# Designing a minibinder for a bacterial DUF3107 domain-containing protein

Target sequence: MAKETEERERVVLGLKGGGGLPLKLSTADRTRLFDSLEKGDWIDLDDEDGPVRVNCSQVVYVRSESEEHRVGFGLG

Starting binder: SKLERIAKKFDVDIYEEESEEPGVFEFEAYFEINGVNLEAEFEIKEDGTARVYLEAELKNESSKFLGSSFKKAEKLNKEIIEELAQ

A model of the two together, with the target as the first chain:
Amino acid sequence: MAKETEERERVVLGLKGGGGLPLKLSTADRTRLFDSLEKGDWIDLDDEDGPVRVNCSQVVYVRSESEEHRVGFGLG
Amino acid sequence: SKLERIAKKFDVDIYEEESEEPGVFEFEAYFEINGVNLEAEFEIKEDGTARVYLEAELKNESSKFLGSSFKKAEKLNKEIIEELAQ
Repeated sequence: MAKETEERERVVLGLKGGGGLPLKLSTADRTRLFDSLEKGDWIDLDDEDGPVRVNCSQVVYVRSESEEHRVGFGLG
Repeated sequence: SKLERIAKKFDVDIYEEESEEPGVFEFEAYFEINGVNLEAEFEIKEDGTARVYLEAELKNESSKFLGSSFKKAEKLNKEIIEELAQ
């Protein structure tokens, strides 16, 4: 059974020492990442470019880009 | 103004930006949660599109609340959008 690629969400992690890690994650993995950031655990993520392992205790910065469409804005 | 009411209701610092394009309303919200500095940039278009760019940074490296503060900020951002849509 073939699966279509799910639309992925962009997240950028900033690490101690100044390194940046741009990721494109499924919604499920994005959720797991933010839960792991609270614990400071290692996490395995399925990034668009393949598997990535992140030490969440080293993350000091997070940026997320998202788009949310709200019909009410256009109707006044 | 509506932005002033929102800033008071949600206890955030709001800075309205002038857009070069008509029909685009932009503002930034700055706030702090549990030692995490947060900046949210809102772009509201007349077609009903709302985009939010959220950045979170620890004030110092000893803080452990980056993930929880980011999640709280995401919830706060959604509440702000809902307030705007009223």

No binder here has been made or tested; all structures and binding effects are predictions.

## The paired strands and the neighboring helix

Problem: Is this binder's predicted binding improved by G48A, K64E and F70Q?

Solution: It appears not; binding worsens, and the starting binder remains the parent sequence. Binder Ala48 gains packing against target Phe73, while Glu64 only grazes target Glu38. Binder Gln70 hydrogen-bonds to target Ser64, but a polar amide probably suits target Phe34 and Val62 less than the old aromatic ring.

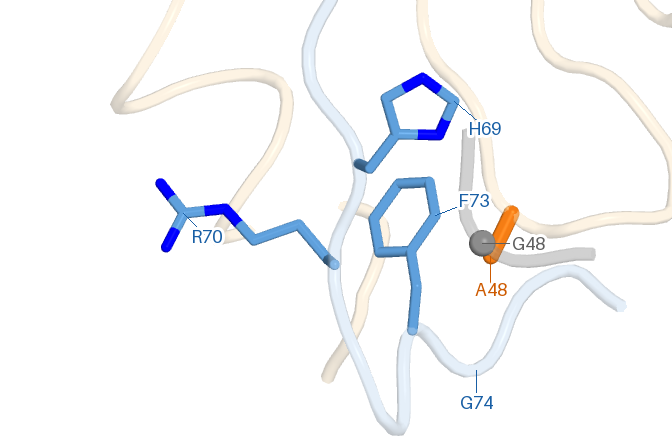
G48A near target His69, Arg70 and Phe73, with the old side chain gray, the new orange and target residues blue. The close-ups each come from a single predicted structure, whose polar contacts are dashed; some don't hold up in repeat predictions, and the text doesn't count them.

Problem: Is predicted binding lower or higher after E46Q and R51F?

Solution: Neither; it is essentially the same, so the parent sequence stays. Binder position 46 hardly engages the target in either form. Binder Phe51 loosens the arginine's packing against target Glu67, apparently at little cost here.

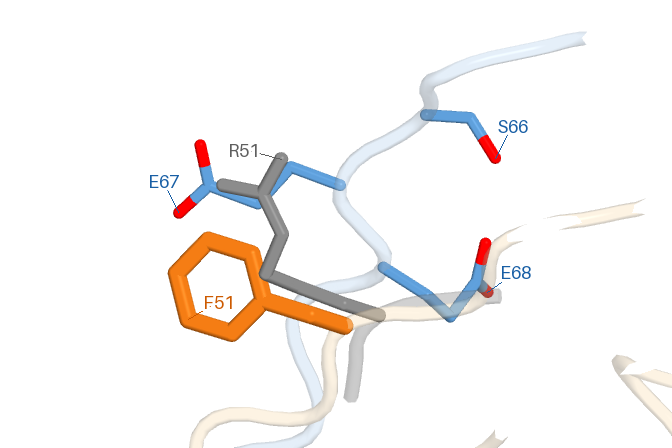
R51F beside target Ser66, Glu67 and Glu68.

Problem: What's the likely effect of E55D and A56F?

Solution: Likely no real change in predicted binding, and neither is kept. Binder Asp55 forms a salt bridge with target Arg63 but leaves target Tyr61. Binder Phe56 adds packing against target Phe34 and Val62, while binder Leu66 loses target Val59 and Val60. These gains and losses may cancel.

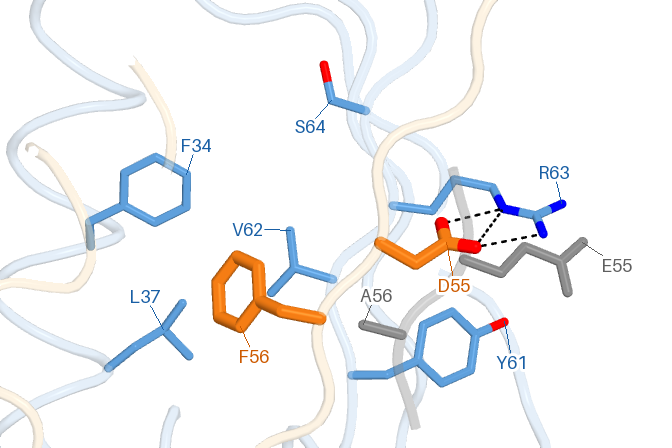
E55D and A56F with target Phe34, Tyr61, Val62 and Arg63.

Problem: If you tried A50Q and E55I, what outcome would you anticipate?

Solution: Essentially no change in modelled binding, so the parent sequence stands. Binder Gln50 keeps its backbone hydrogen bond to target Glu68 and reaches target Phe73. Binder Ile55 still rests on target Arg63 but gives up target Tyr61.

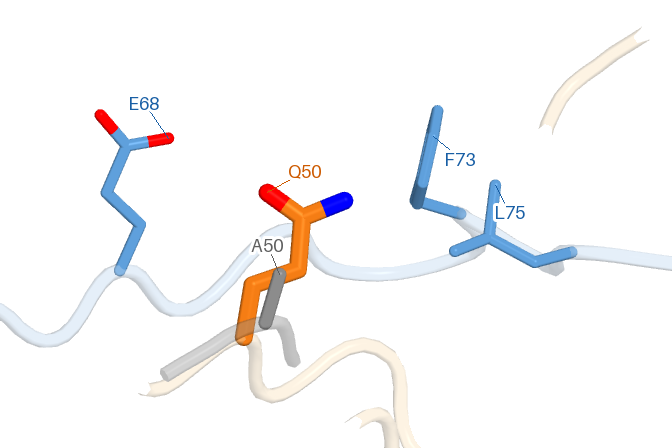
A50Q near target Glu68, Phe73 and Leu75.

Problem: Is this binder improved by R51K, E57F and E74K?

Solution: It appears not; predicted binding worsens, and all three are dropped. Binder Lys51 slips off target Glu67, while Phe57 lies on target Tyr61 as the glutamate does. Reversing the charge at binder position 74 removes its salt bridge with target Arg30. No single replacement can be blamed.

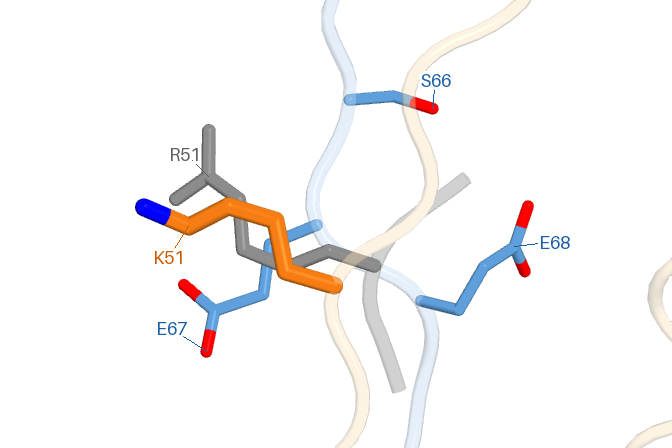
R51K beside target Ser66, Glu67 and Glu68.

Problem: Is predicted binding lower or higher after Y53M, L58A and E74S?

Solution: Higher, and this design becomes the parent sequence. Binder Met53 packs against target Arg63, whereas the tyrosine meets target Glu65; flexible methionine may fit well along arginine's hydrocarbon stem. Binder Ala58 preserves the backbone bond to target Val60. Ser74 gives up the bridge to target Arg30, so that bridge appears dispensable.

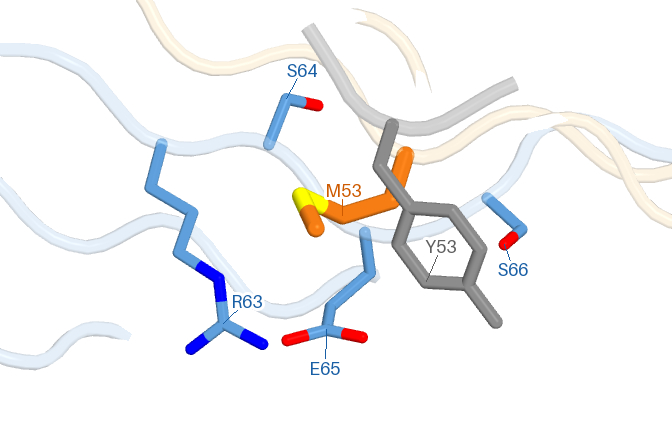
Y53M alongside target Arg63, Ser64 and Glu65.

Problem: What's the likely effect of E55W, E57F and A58L?

Solution: A predicted gain in binding, and all three carry forward. Binder Trp55 gives up a hydrogen bond to target Tyr61 but lays a broad ring against it and target Arg63. Binder Phe57 also meets that tyrosine, and the restored Leu58 covers target Val59, Val60 and Tyr61. More nonpolar packing may explain the gain, although the binder also shifts, pairing its Gly48 and Ala50 with target Arg70 and Glu68.

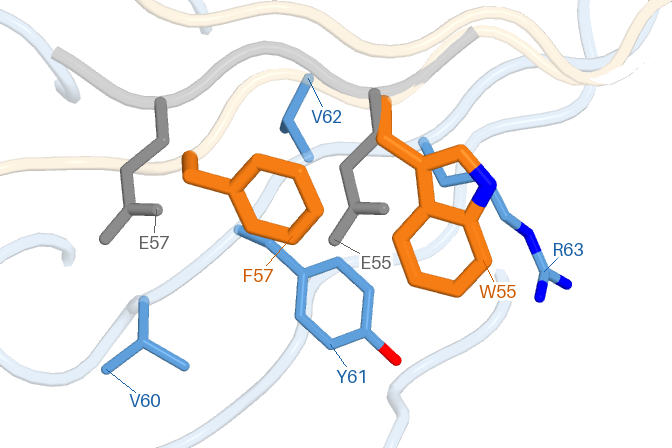
E55W and E57F by target Tyr61 and Arg63, with the old binder laid onto the new pose.

Problem: If you tried W55R, F65R and G67K, what would you anticipate?

Solution: A steep decline in predicted binding, so none is kept. Binder Arg55 puts a positive charge close to target Arg63, a plausible source of repulsion. Binder Arg65 finds no lasting partner, and Lys67 trades a backbone hydrogen bond to target Glu38 for contact with target Phe34.

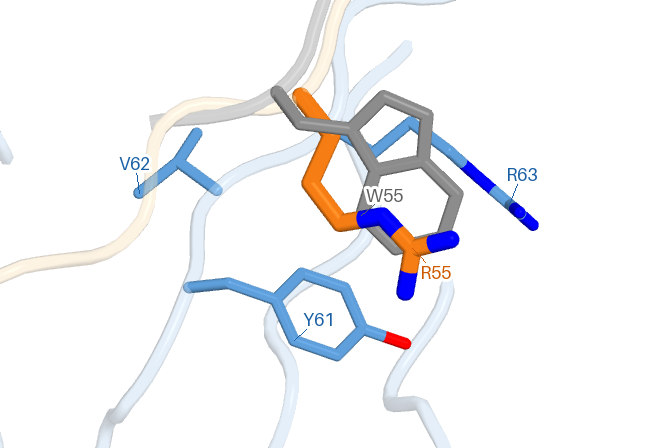
W55R beside target Tyr61, Val62 and Arg63.

Problem: Is this binder improved by R51K, M53Y and W55Y?

Solution: It appears not; computed binding worsens greatly, and the parent sequence stays. Binder Arg51 now forms salt bridges with target Glu65 and Glu67, which lysine loses despite its matching charge. Both new tyrosines keep their predecessors' packing partners, so the lost bridges are a reasonable but unproven suspect.

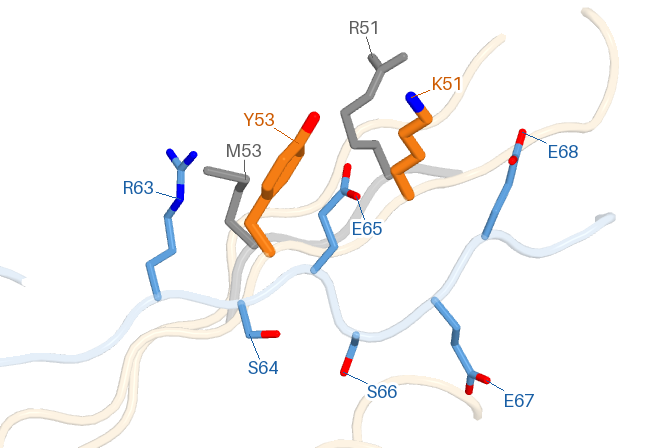
R51K and M53Y facing target Arg63, Glu65, Glu67 and Glu68.

## The target's tail and the adjoining strand

Problem: Is predicted binding lower or higher after K45A, K78L and L84A?

Solution: Much lower, and the design is set aside. It cannot be reliably placed on the target, so its contacts are unknown. In the parent sequence, both lysines merely brush the target, whereas binder Leu84 rests on target Phe73, a contact alanine may be too short to make.

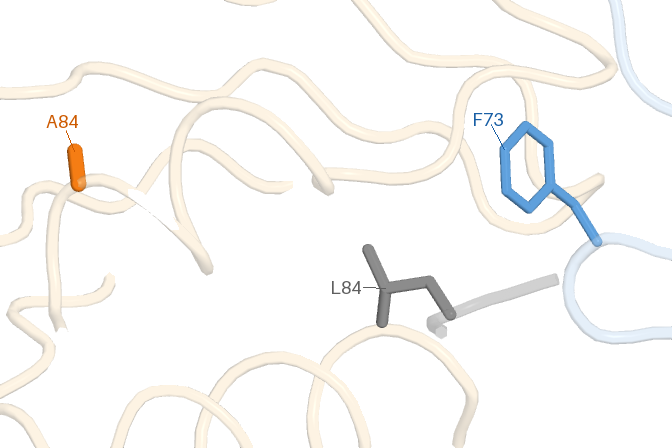
L84A near target Phe73, with the variant laid onto the earlier pose.

Problem: What's the likely effect of I44K, M53L and A56M?

Solution: A large predicted loss, with no trustworthy bound arrangement, so nothing carries forward. In the parent sequence, binder Ile44 touches target Phe73, Met53 spans target Arg63 and Glu65, and Ala56 pairs with target Val62. A charge beside the phenylalanine could be costly, but the other replacements may contribute.

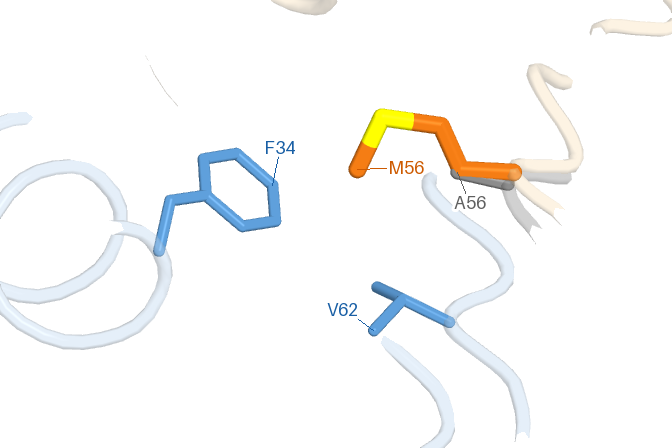
A56M near target Phe34 and Val62.

Problem: If you tried R51Y, I81M and L84Y, what would you expect?

Solution: A sharp decline in modelled binding; the placement is uncertain and the design is dropped. Tyrosine cannot supply binder Arg51's salt bridges. Binder Ile81 and Leu84 both lie against target Phe73, and their replacements may fit that ring poorly.

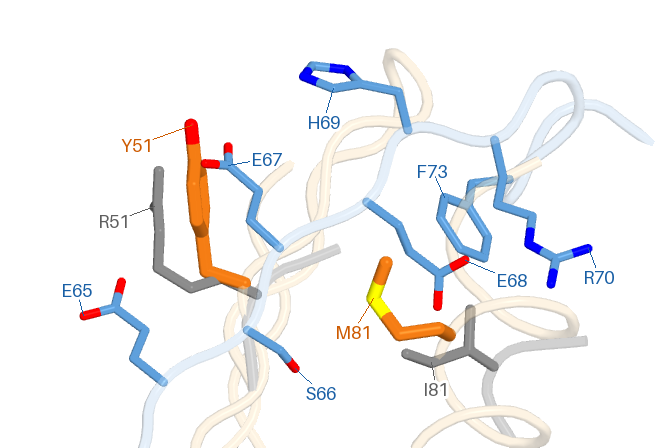
R51Y and I81M on the earlier pose, near target Glu65, Glu67, Arg70 and Phe73.

Problem: Is this binder improved by T49R, F57L and L66S?

Solution: It appears not; predicted binding falls greatly, and the parent sequence stands. The binder shifts, and its Arg49 sits near the like charge of target Arg70, without threonine's hydrogen bond to target His69. Binder Leu57 scarcely reaches target Tyr61, and Ser66 loses leucine's packing against target Phe34 and Leu37. Any of these could hurt.

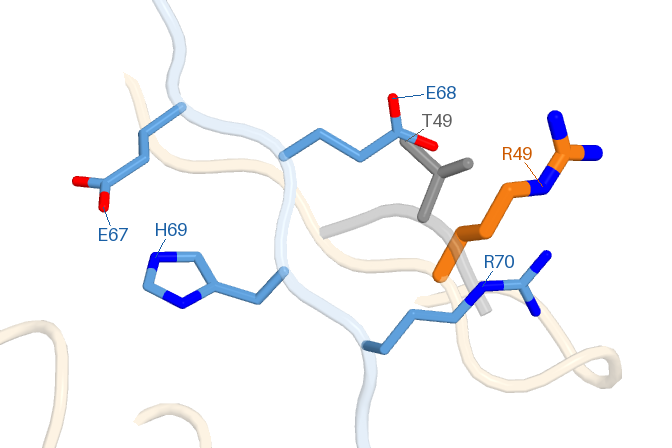
T49R beside target Glu67, Glu68, His69 and Arg70.

## The binder's second helix and its surroundings

Problem: Is predicted binding lower or higher after A56L and S74E?

Solution: Higher, giving a new parent sequence. Binder Glu74 restores the salt bridge with target Arg30. Binder Leu56 keeps the backbone bond to target Val62 and gains no clear packing, so the contacts leave its role unexplained. The bridge may help, but the credit belongs to the pair.

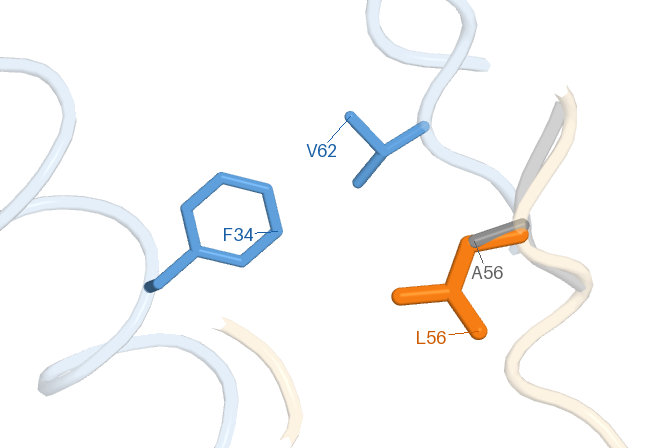
A56L near target Phe34 and Val62.

Problem: What's the likely effect of R51N, M53Y and S63Y?

Solution: Likely a large loss in computed binding, so none is adopted. No dependable complex emerges to explain it. Neutral asparagine cannot replace binder Arg51's bridge to target Glu65, and tyrosines may disturb the fit of binder Met53 against target Arg63 and binder Ser63 against target Glu38.

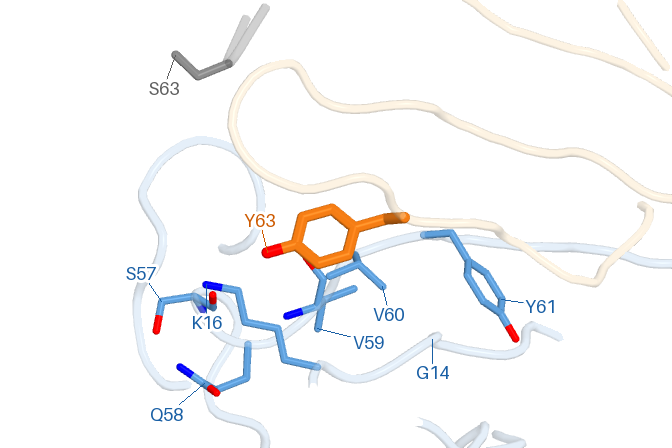
S63Y on the earlier pose, near target Lys16, Ser57, Gln58 and Val59.

Problem: If you tried F25L, E74I and I81Q, what would you anticipate?

Solution: A decline in predicted binding, leaving the parent sequence unchanged. Each replacement weakens a contact: binder Leu25 no longer reaches target Leu75, Ile74 cannot bridge to target Arg30, and polar Gln81 only skims target Glu68 and Phe73.

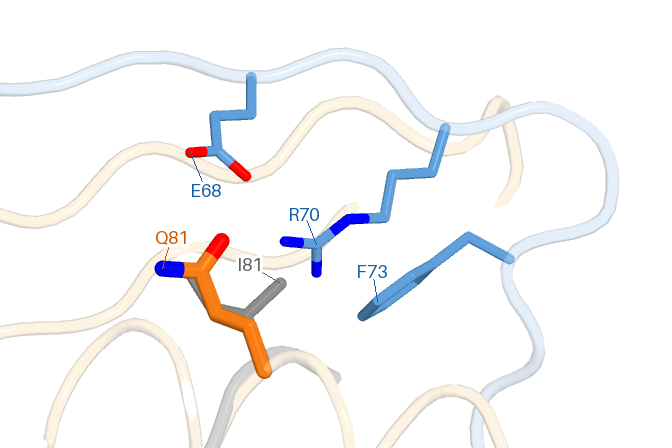
I81Q near target Glu68, Arg70 and Phe73.

Problem: Is this binder improved by E82L and L84E?

Solution: It appears not; predicted binding is far weaker, with no reliable placement, and both are discarded. Leucine cannot form binder Glu82's salt bridge with target Arg70. Glutamate brings charge to where binder Leu84 nestles against target Phe73 and Leu75, probably a poor match.

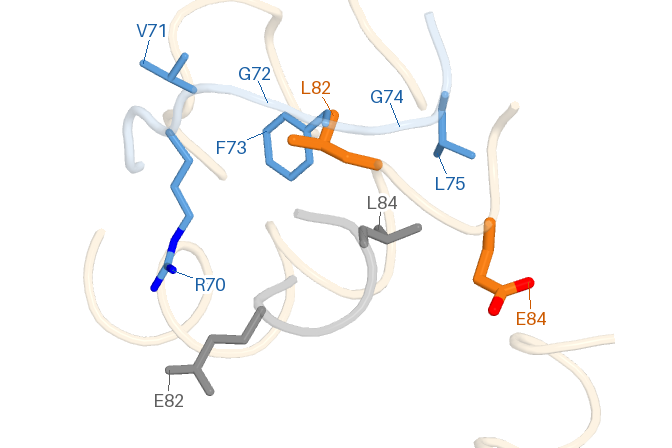
L84E and E82L on the earlier pose, near target Arg70, Phe73 and Leu75.

## The whole interface

The best design carries Y53M, E55W, A56L and E57F, with Leu58 and Glu74 restored, and is predicted to bind far better than the start.

Its sequence: SKLERIAKKFDVDIYEEESEEPGVFEFEAYFEINGVNLEAEFEIKEDGTARVMLWLFLKNESSKFLGSSFKKAEKLNKEIIEELAQ

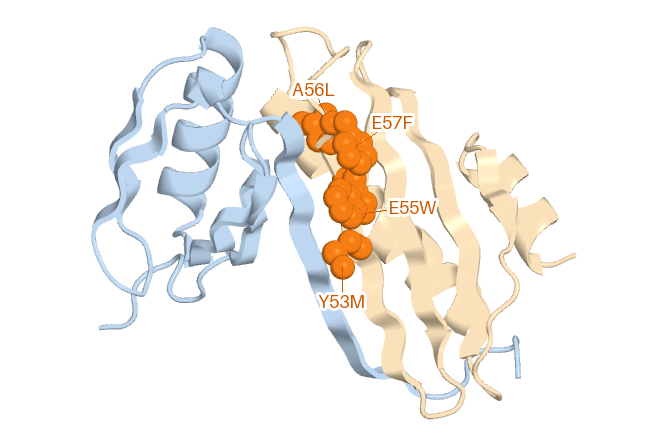
The final complex, with the target pale blue, the binder pale orange and side chains that differ from the start as orange spheres.

The predictions favor a binder strand whose even positions from 48 to 58 pair, backbone to backbone, with the target from Arg70 down to Val60. Along it, they favor aromatic rings at binder positions 55 and 57 over target Tyr61, methionine at 53 against target Arg63, and arginine at 51 opposite target Glu65.

Nonpolar side chains flank this strand. Binder Leu66 and Phe70 meet target Leu37 and Phe34, while binder Phe25, Ile44, Ile81 and Leu84 gather around target Phe73 and Leu75. Binder Glu74 and Glu82 complement target Arg30 and Arg70.

The predictions disfavor positive charge beside target Arg63 or Arg70, and small or polar residues in the nonpolar patches. Because every design combines replacements, each of these preferences remains an inference.